# Side-chain swaps in a minibinder against a Shewanella DUF938 protein

The starting design was a helical minibinder of 72 residues that had no well-defined placement on its target, a DUF938 domain-containing protein from an unclassified Shewanella.

Target sequence: MTLPFSQSCENNKAPILAVIAPMLGHCTAVLEVGSGTGQHAAFFSAALSHIQWQCTEQTEYIDGLTRRVEHELRIAQEDRNNLPTPWVLDVNHWPPMATVDAIYSANTLHIMDECSGQTFIQQAAAHLPAQGQLLIYGPFKRHGAHTCESNQQFDQFLQRRDPSSGVRCLDEVSQLAQSYGLMLQSIHSLPANNLLVQFIKT

Starting binder sequence: VAFSDAVKEEIAARLGIDPSKVDRLVDQVPDLSPALRRWFRSELMGLAGYYYQQGGDAEEKARQVEEILARF

Predicted complex (target, then binder):
């Protein structure tokens, strides 16, 4: 059975790493929400060997993610211990867990329905300590408008397939995050008209 | 709408099949097993999203993939 694959993950992994590696220098535990194919987890955990990188996905995608993680550990042939077995995680049914130093999510917020996205922000804040980080990668609207035509077309595509999906407005996400003590720290422009957005828990 | 050789080759690469089989697979979508249909649909969703995010010349490729998705 073939491993799941995302060309977007292959294209964006190195540019994302360049941004998040300095942010995560003192972190030892990261939770990834919506790890998808596991390509980011495999790449980032190898580059950031000081971090325990906990992958998660919903039940219907967990088997493919788990196969990726097992494959990566097998081919590494080194005593690699920072890519544990993925967890099933539904943001609406967050499992009991210890706090982590940072929470990372890529290309997931725009596919959640809006209520689930709000719950994700709330639960992320609840599981971060003071100075903990929430890092979100993906397309965003800013000031109520799309930042480019390709993101507008992508948003329309999402909504044609699932009316509850959509490119979210960063201003609204930031206001919600702030209400849970997550302050917007930085915004980084990345290829494919995406942003890496950093929030810091106060 | 017919879809280009470039789109067929990308679909074939994602599915691990010969590009010459893509047209037949697309025609058979209504008759695929539920598991295979979910898998194929998932790969096409990812590809269409990828093309839309690239923008520009890739938009036409995205529309071609959406025409295939309409069969689901």
């Amino acid at each position: 059975m073939t491993l799941p694959f995302s060309q977007s993950c292959e294209n964006n992994k190195a540019p994302i790493l360049a941004v998040i590696a300095p942010m995560l220098g003192h972190c030892t535990a990261v939770l990834e929400v919506g790890s998808g194919t596991g390509q980011h987890a495999a790449f980032f955990s190898a580059a950031l060997s000081h971090i325990q990188w906990q992958c998660t996905e919903q039940t219907e995608y967990i088997d493919g993610l788990t196969r990726r993680v097992e494959h990566e550990l097998r081919i590494a042939q080194e005593d690699r211990n920072n890519l544990p077995t993925p967890w099933v995680l539904d943001v609406n049914h967050w499992p009991p867990m210890a706090t982590v130093d940072a929470i990372y999510s890529a290309n997931t917020l725009h596919i959640m329905d809006e209520c689930s996205g709000q719950t994700f922000i709330q639960q992320a804040a609840a599981h971060l300590p003071a100075q903990g980080q929430l890092l979100i990668y993906g397309p965003f609207k800013r000031h109520g408008a799309h930042t480019c035509e390709s993101n507008q077309q992508f948003d329309q595509f999402l909504q044609r397939r699932d009316p509850s999906s959509g490119v979210r407005c960063l201003d609204e996400v930031s206001q919600l995050a702030q209400s849970y003590g997550l302050m917007l720290q930085s915004i980084h422009s990345l290829p494919a008209n995406n942003l890496l957005v950093q929030f810091i828990k106060t | 709408v017919a879809f280009s050789d470039a789109v067929k080759e990308e679909i074939a690469a994602r599915l691990g099949i010969d590009p010459s089989k893509v047209d037949r697979l697309v025609d058979q979508v209504p008759d695929l097993s539920p598991a295979l249909r979910r898998w194929f649909r998932s790969e096409l969703m990812g590809l269409a999203g990828y093309y839309y995010q690239q923008g520009g010349d890739a938009e036409e490729k995205a529309r071609q993939v959406e025409e295939i998705l309409a069969r689901f």

All structures and outcomes described here were computed predictions, and none was measured at the bench. Each design was made from, and compared with, the best design up to that point, called the parent. Swapped residues always belonged to the binder.

## Arginine 41 to glutamate, alanine 48 to tryptophan and tyrosine 52 to arginine

Together, these swaps in helix 3 were predicted to be deleterious. They reversed one charge, added a bulky indole and replaced an aromatic ring with a cation. Neither this design nor the parent docked reliably, so no contact or single swap could be blamed.

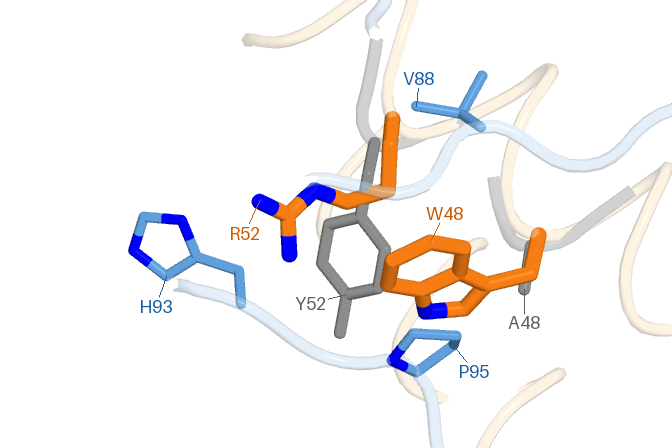
Tyrosine 52 to arginine and alanine 48 to tryptophan near target Val88, His93 and Pro95, with the old binder laid onto the new pose (old side chains gray, new ones orange, target residues blue). Throughout, dashed lines are the polar contacts of just the one model drawn; the text follows the consensus of the predictions, so the two can differ.

## Tyrosine 52 to leucine

Changing tyrosine 52 to leucine was predicted to weaken binding. Leucine kept this helix 3 position hydrophobic but lacked the ring and hydroxyl. With the placement uncertain before and after, contacts offered no explanation.

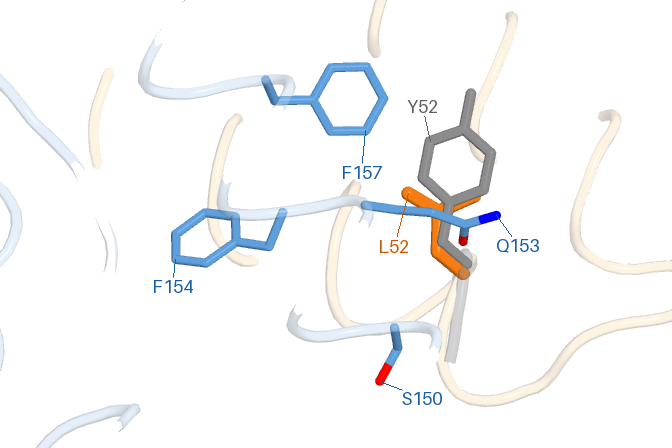
Tyrosine 52 to leucine near target Ser150, Gln153, Phe154 and Phe157, with the old binder superposed on the new pose.

## Alanine 48 to leucine, tyrosine 50 to leucine and leucine 69 to alanine

The predicted effect of this combination was deleterious. It redistributed hydrophobic bulk along helix 3 and trimmed a side chain in helix 4. The binder still found no definite site, and the individual effects could not be separated.

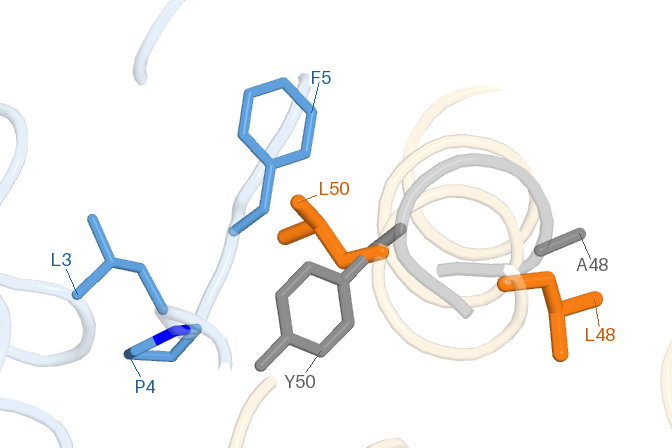
Tyrosine 50 to leucine and alanine 48 to leucine near target Leu3, Pro4 and Phe5, with the old binder laid onto the new pose.

## Glutamine 53 to tyrosine

Weaker binding was predicted for glutamine 53 to tyrosine. A flexible amide in helix 3 became a larger, stiffer aromatic group, but the docking remained too uncertain to show why this was disfavored.

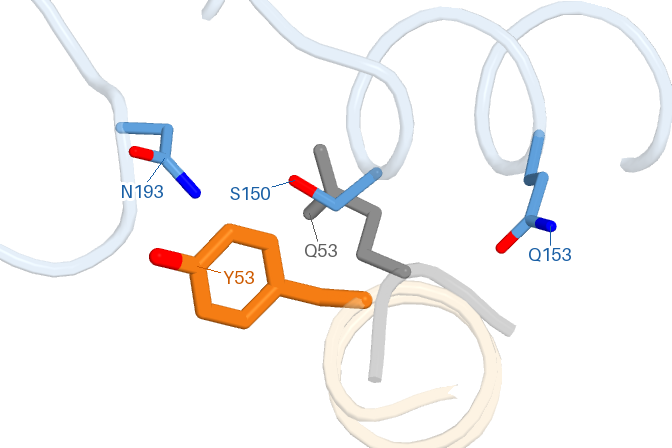
Glutamine 53 to tyrosine near target Ser150, Gln153 and Asn193, with the old binder superposed on the new pose.

## Glycine 49 to alanine

Glycine 49 to alanine was predicted to be deleterious. Alanine generally stabilizes a helix relative to glycine, yet its methyl group needs room. Crowding at this point on helix 3 was one possibility, although no dependable pose was available to support it.

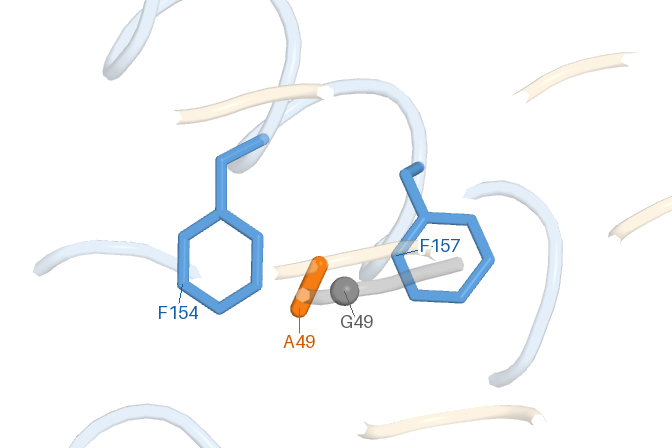
Glycine 49 to alanine, shown with target Phe154 and Phe157.

## Glycine 49 to aspartate, glutamine 53 to leucine and leucine 69 to asparagine

This design was predicted to weaken binding. Helix 3 gained a charge and lost an amide, while a hydrophobic position in helix 4 became polar. The binder again lacked a settled placement, leaving the cause unresolved, and the starting design remained the parent.

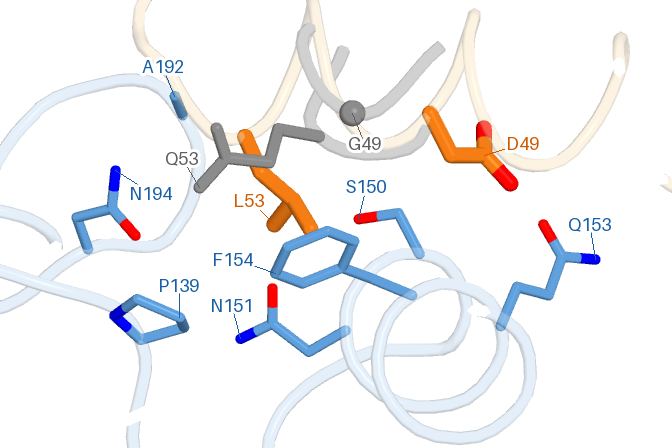
Glutamine 53 to leucine and glycine 49 to aspartate, with target residues including Ser150, Phe154 and Asn194.

## Tryptophan 39 to lysine

Tryptophan 39 to lysine was predicted to be beneficial, and the swap was carried forward. Lys39, in helix 3, made no persistent contact with the target in this design, so direct interactions did not explain the gain. Replacing a bulky indole with a flexible, water-compatible side chain may have removed an obstacle to docking.

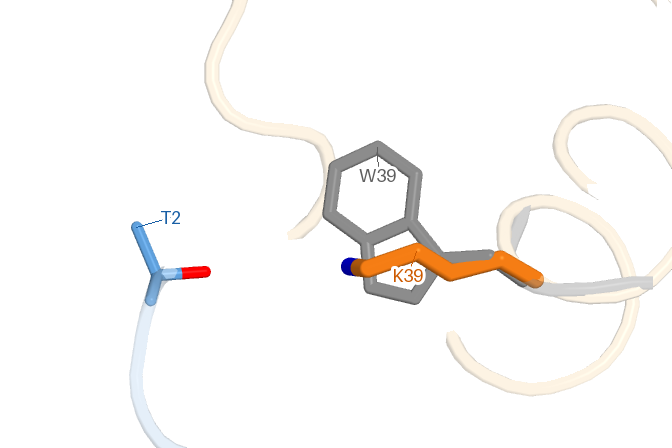
Tryptophan 39 to lysine, shown with target Thr2.

## Arginine 38 to phenylalanine

Changing arginine 38 to phenylalanine was predicted to weaken binding greatly. In the parent, this helix 3 arginine only grazed target Glu60, and with phenylalanine the binder had no reliable pose. A rigid aromatic ring may have suited the acidic neighbor poorly, but so faint a contact hardly accounted for so large a loss.

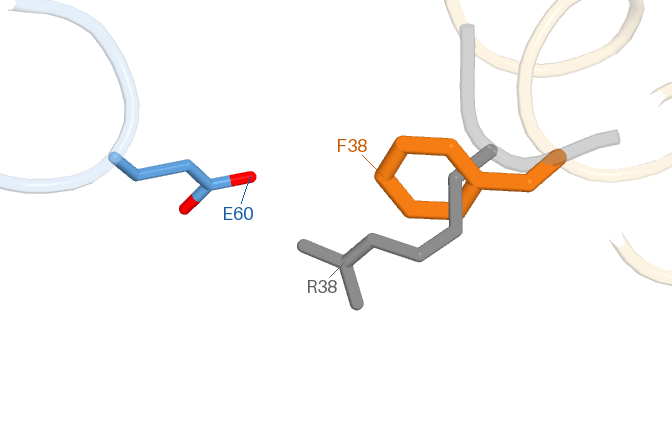
Arginine 38 to phenylalanine, shown with target Glu60.

## Alanine 70 to asparagine

Alanine 70 to asparagine was predicted to be strongly beneficial. Ala70, in helix 4, had made no lasting contact, whereas Asn70 formed a hydrogen bond to target Arg161. An amide oxygen can accept a hydrogen bond from arginine, which a methyl group cannot, and this plausibly helped anchor the end of the helix. The design, carrying Lys39 and Asn70, became the parent.

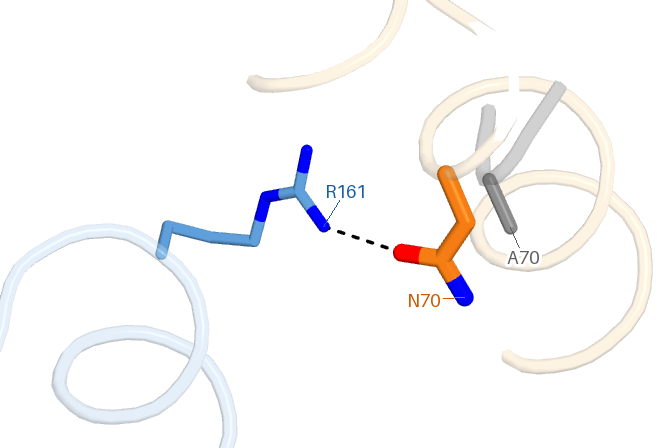
Alanine 70 to asparagine, shown with target Arg161.

## Serine 42 to leucine, glycine 55 to asparagine and leucine 69 to tyrosine

Much weaker binding was predicted for these swaps together. In the parent, Ser42 in helix 3 brushed target Tyr61, the loop residue Gly55 lightly touched target Ser150, and Leu69 in helix 4 rested against target Phe157 and Arg161. The new design lost its defined placement. Tyrosine may have been too large for the space Leu69 filled, or the loop may have needed glycine's flexibility, but no swap was tested alone.

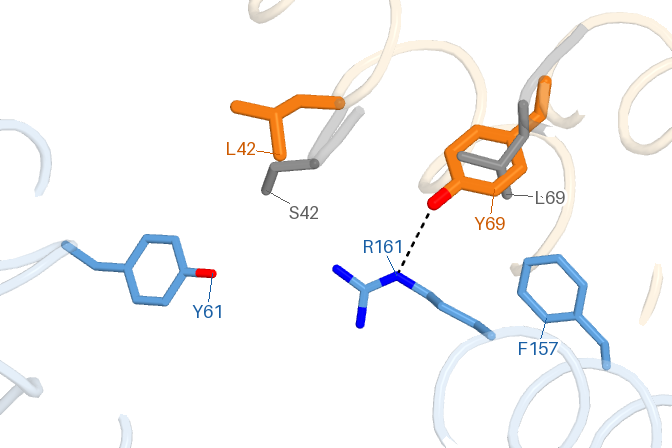
Leucine 69 to tyrosine and serine 42 to leucine, shown with target Tyr61, Phe157 and Arg161.

## Glutamate 66 to methionine

Glutamate 66 to methionine was predicted to be strongly deleterious. From helix 4, Glu66 had lain against target Phe157 and formed a salt bridge with target Arg160. After the swap, the binder no longer docked convincingly. Methionine could offer nonpolar surface but no charge, which suggested that the carboxylate was the important part.

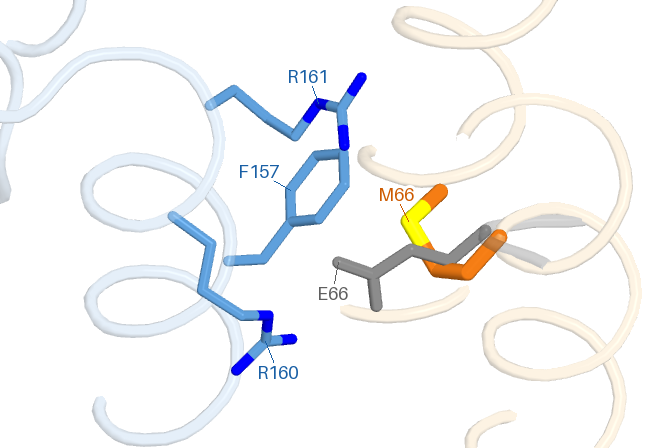
Glutamate 66 to methionine near target Phe157, Arg160 and Arg161, with the variant laid onto the parent's pose.

## Glutamate 59 to arginine

The swap of glutamate 59 to arginine was predicted to be neutral, and the parent was retained. Glu59, in helix 4, had sat near the like charge of target Glu149, and Arg59 turned that repulsion into a salt bridge. The contacts therefore suggested a gain that did not appear, perhaps because water screened this charge pair.

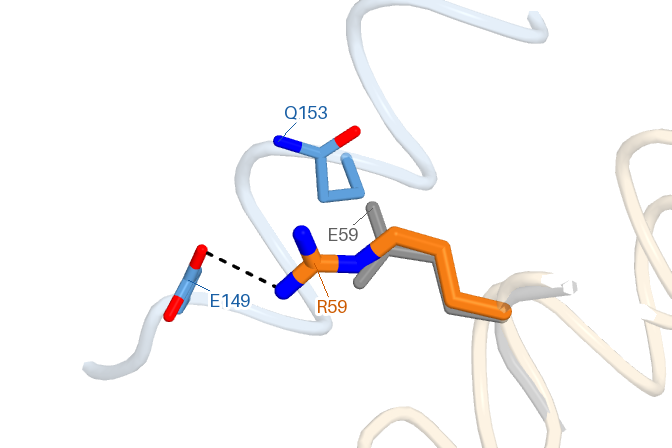
Glutamate 59 to arginine, shown with target Glu149 and Gln153.

## Tyrosine 52 to leucine, alongside Lys39 and Asn70

In this parent, tyrosine 52 to leucine was predicted to weaken binding sharply. Tyr52 had nestled against target Phe154 and Phe157 and hydrogen-bonded to target Arg160, whereas the leucine design had no clear pose. Leucine probably could replace neither the flat aromatic surface nor the polar hydroxyl. That reading agreed with both earlier designs that removed this tyrosine.

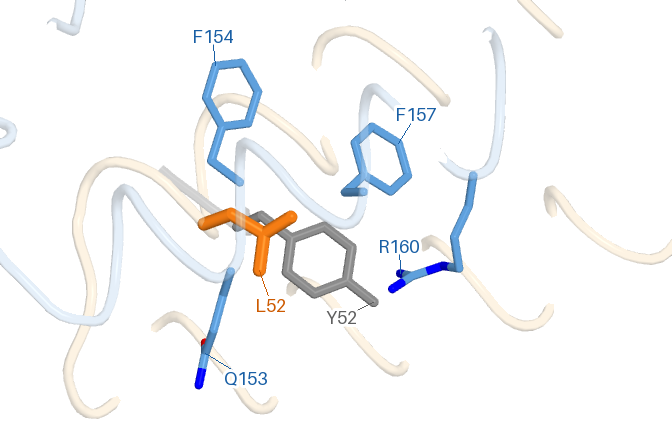
Tyrosine 52 to leucine, shown with target Gln153, Phe154, Phe157 and Arg160.

## Arginine 14 to methionine, arginine 38 to isoleucine and serine 42 to phenylalanine

Jointly, these swaps were predicted to strengthen binding, and all were carried forward. In helix 1, Arg14 had only skimmed target Phe5 and Gln7, while Met14 packed against Phe5. In helix 3, Arg38 had no consistent partner in this parent, while Ile38 leaned on target Glu60 and Tyr61. Phe42 covered target Gly36, Thr37 and Tyr61, where serine had scarcely reached Tyr61.

Elsewhere, binder Leu36 and Lys39 came to rest on target Met1, and Lys39 gained a hydrogen bond to target Thr2. Binder Met45 lost its contact with target Arg161, and binder Glu59 no longer lay close to target Glu149.

Broader nonpolar packing was a likely source of the gain, although no single swap could be credited. The result also showed that the earlier losses involving phenylalanine at 38 and leucine at 42 did not rule out all hydrophobic residues there. Shape or the accompanying residues probably mattered.

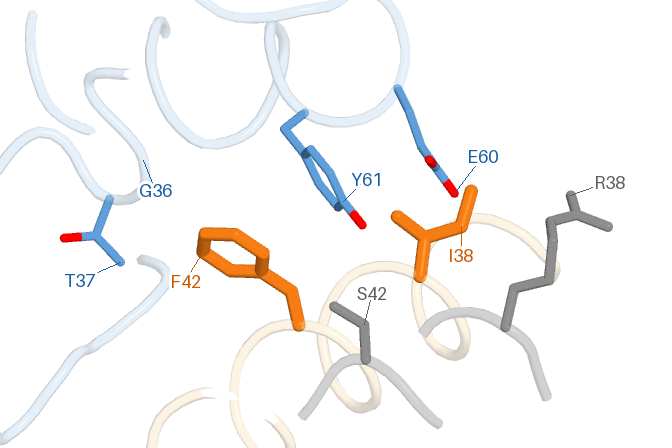
Serine 42 to phenylalanine and arginine 38 to isoleucine, shown with target Gly36, Thr37, Glu60 and Tyr61.

## Glutamate 43 to lysine

Glutamate 43 to lysine was predicted to be highly deleterious. Glu43, in helix 3, had sat against target Pro4 and hydrogen-bonded to the backbone of target Phe5, but Lys43 held no stable contact. Packing was also lost between binder Met14 and target Phe5, binder Leu36 and target Met1, and binder Ile38 and target Glu60, while binder Glu59 again approached target Glu149. A carboxylate can accept a hydrogen bond from a backbone amide and lysine's ammonium group cannot, so Glu43 may have kept the target's N-terminal loop aligned with the binder.

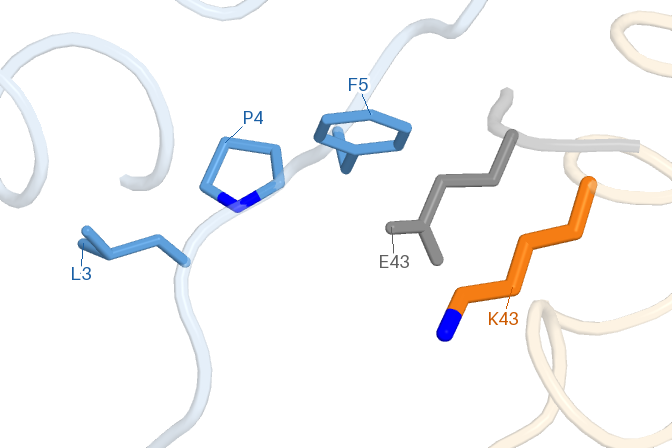
Glutamate 43 to lysine, shown with target Leu3, Pro4 and Phe5.

## The resulting design

The best design combined arginine 14 to methionine, arginine 38 to isoleucine, tryptophan 39 to lysine, serine 42 to phenylalanine and alanine 70 to asparagine. It was predicted to bind far better than the starting design, and its interface was modelled with confidence.

Final binder sequence: VAFSDAVKEEIAAMLGIDPSKVDRLVDQVPDLSPALRIKFRFELMGLAGYYYQQGGDAEEKARQVEEILNRF

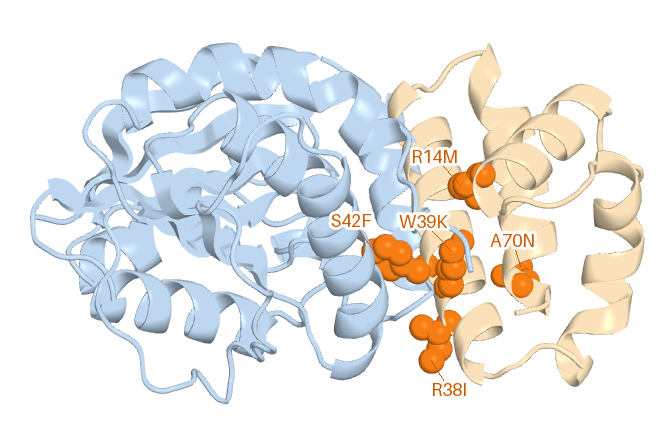
The whole final complex, with the target pale blue, the binder pale orange and side chains that differ from the start as orange spheres.

## What the predictions favored at this target

At the target helix bearing Phe154, Phe157, Arg160 and Arg161, the predictions favored packing against the rings together with oxygen-bearing partners for the arginines. Single swaps supported an aromatic, hydrogen-bonding Tyr52, an acidic Glu66 and the amide of Asn70 in the binder. Binder Ala48 and Leu69 added nonpolar contact with target Phe157, and binder Gln53 hydrogen-bonded to target Asn194 and, through backbone, to target Ser150.

Near the target's N terminus, the favored arrangement was a hydrogen-bond acceptor at binder position 43, accompanied by nonpolar Met14 and Leu36 and by Lys39. Binder Tyr50 lay against target Gln7 and Ser8 and hydrogen-bonded to target Asn11. Around target Glu60 and Tyr61, the binder presented branched Ile38, aromatic Phe42 and a salt bridge from Arg41 to Glu60, although their separate contributions were not established.

The predictions argued against leucine at binder position 52, removing the charge at 66, reversing it at 43, and phenylalanine at 38. More tentatively, because those designs lacked a clear pose, they disfavored enlarging Gly49 or replacing Gln53. An added salt bridge at 59 brought no predicted benefit. Overall, they favored preserving the polar anchors at 43, 52, 66 and 70 and extending well-fitted nonpolar contact around them.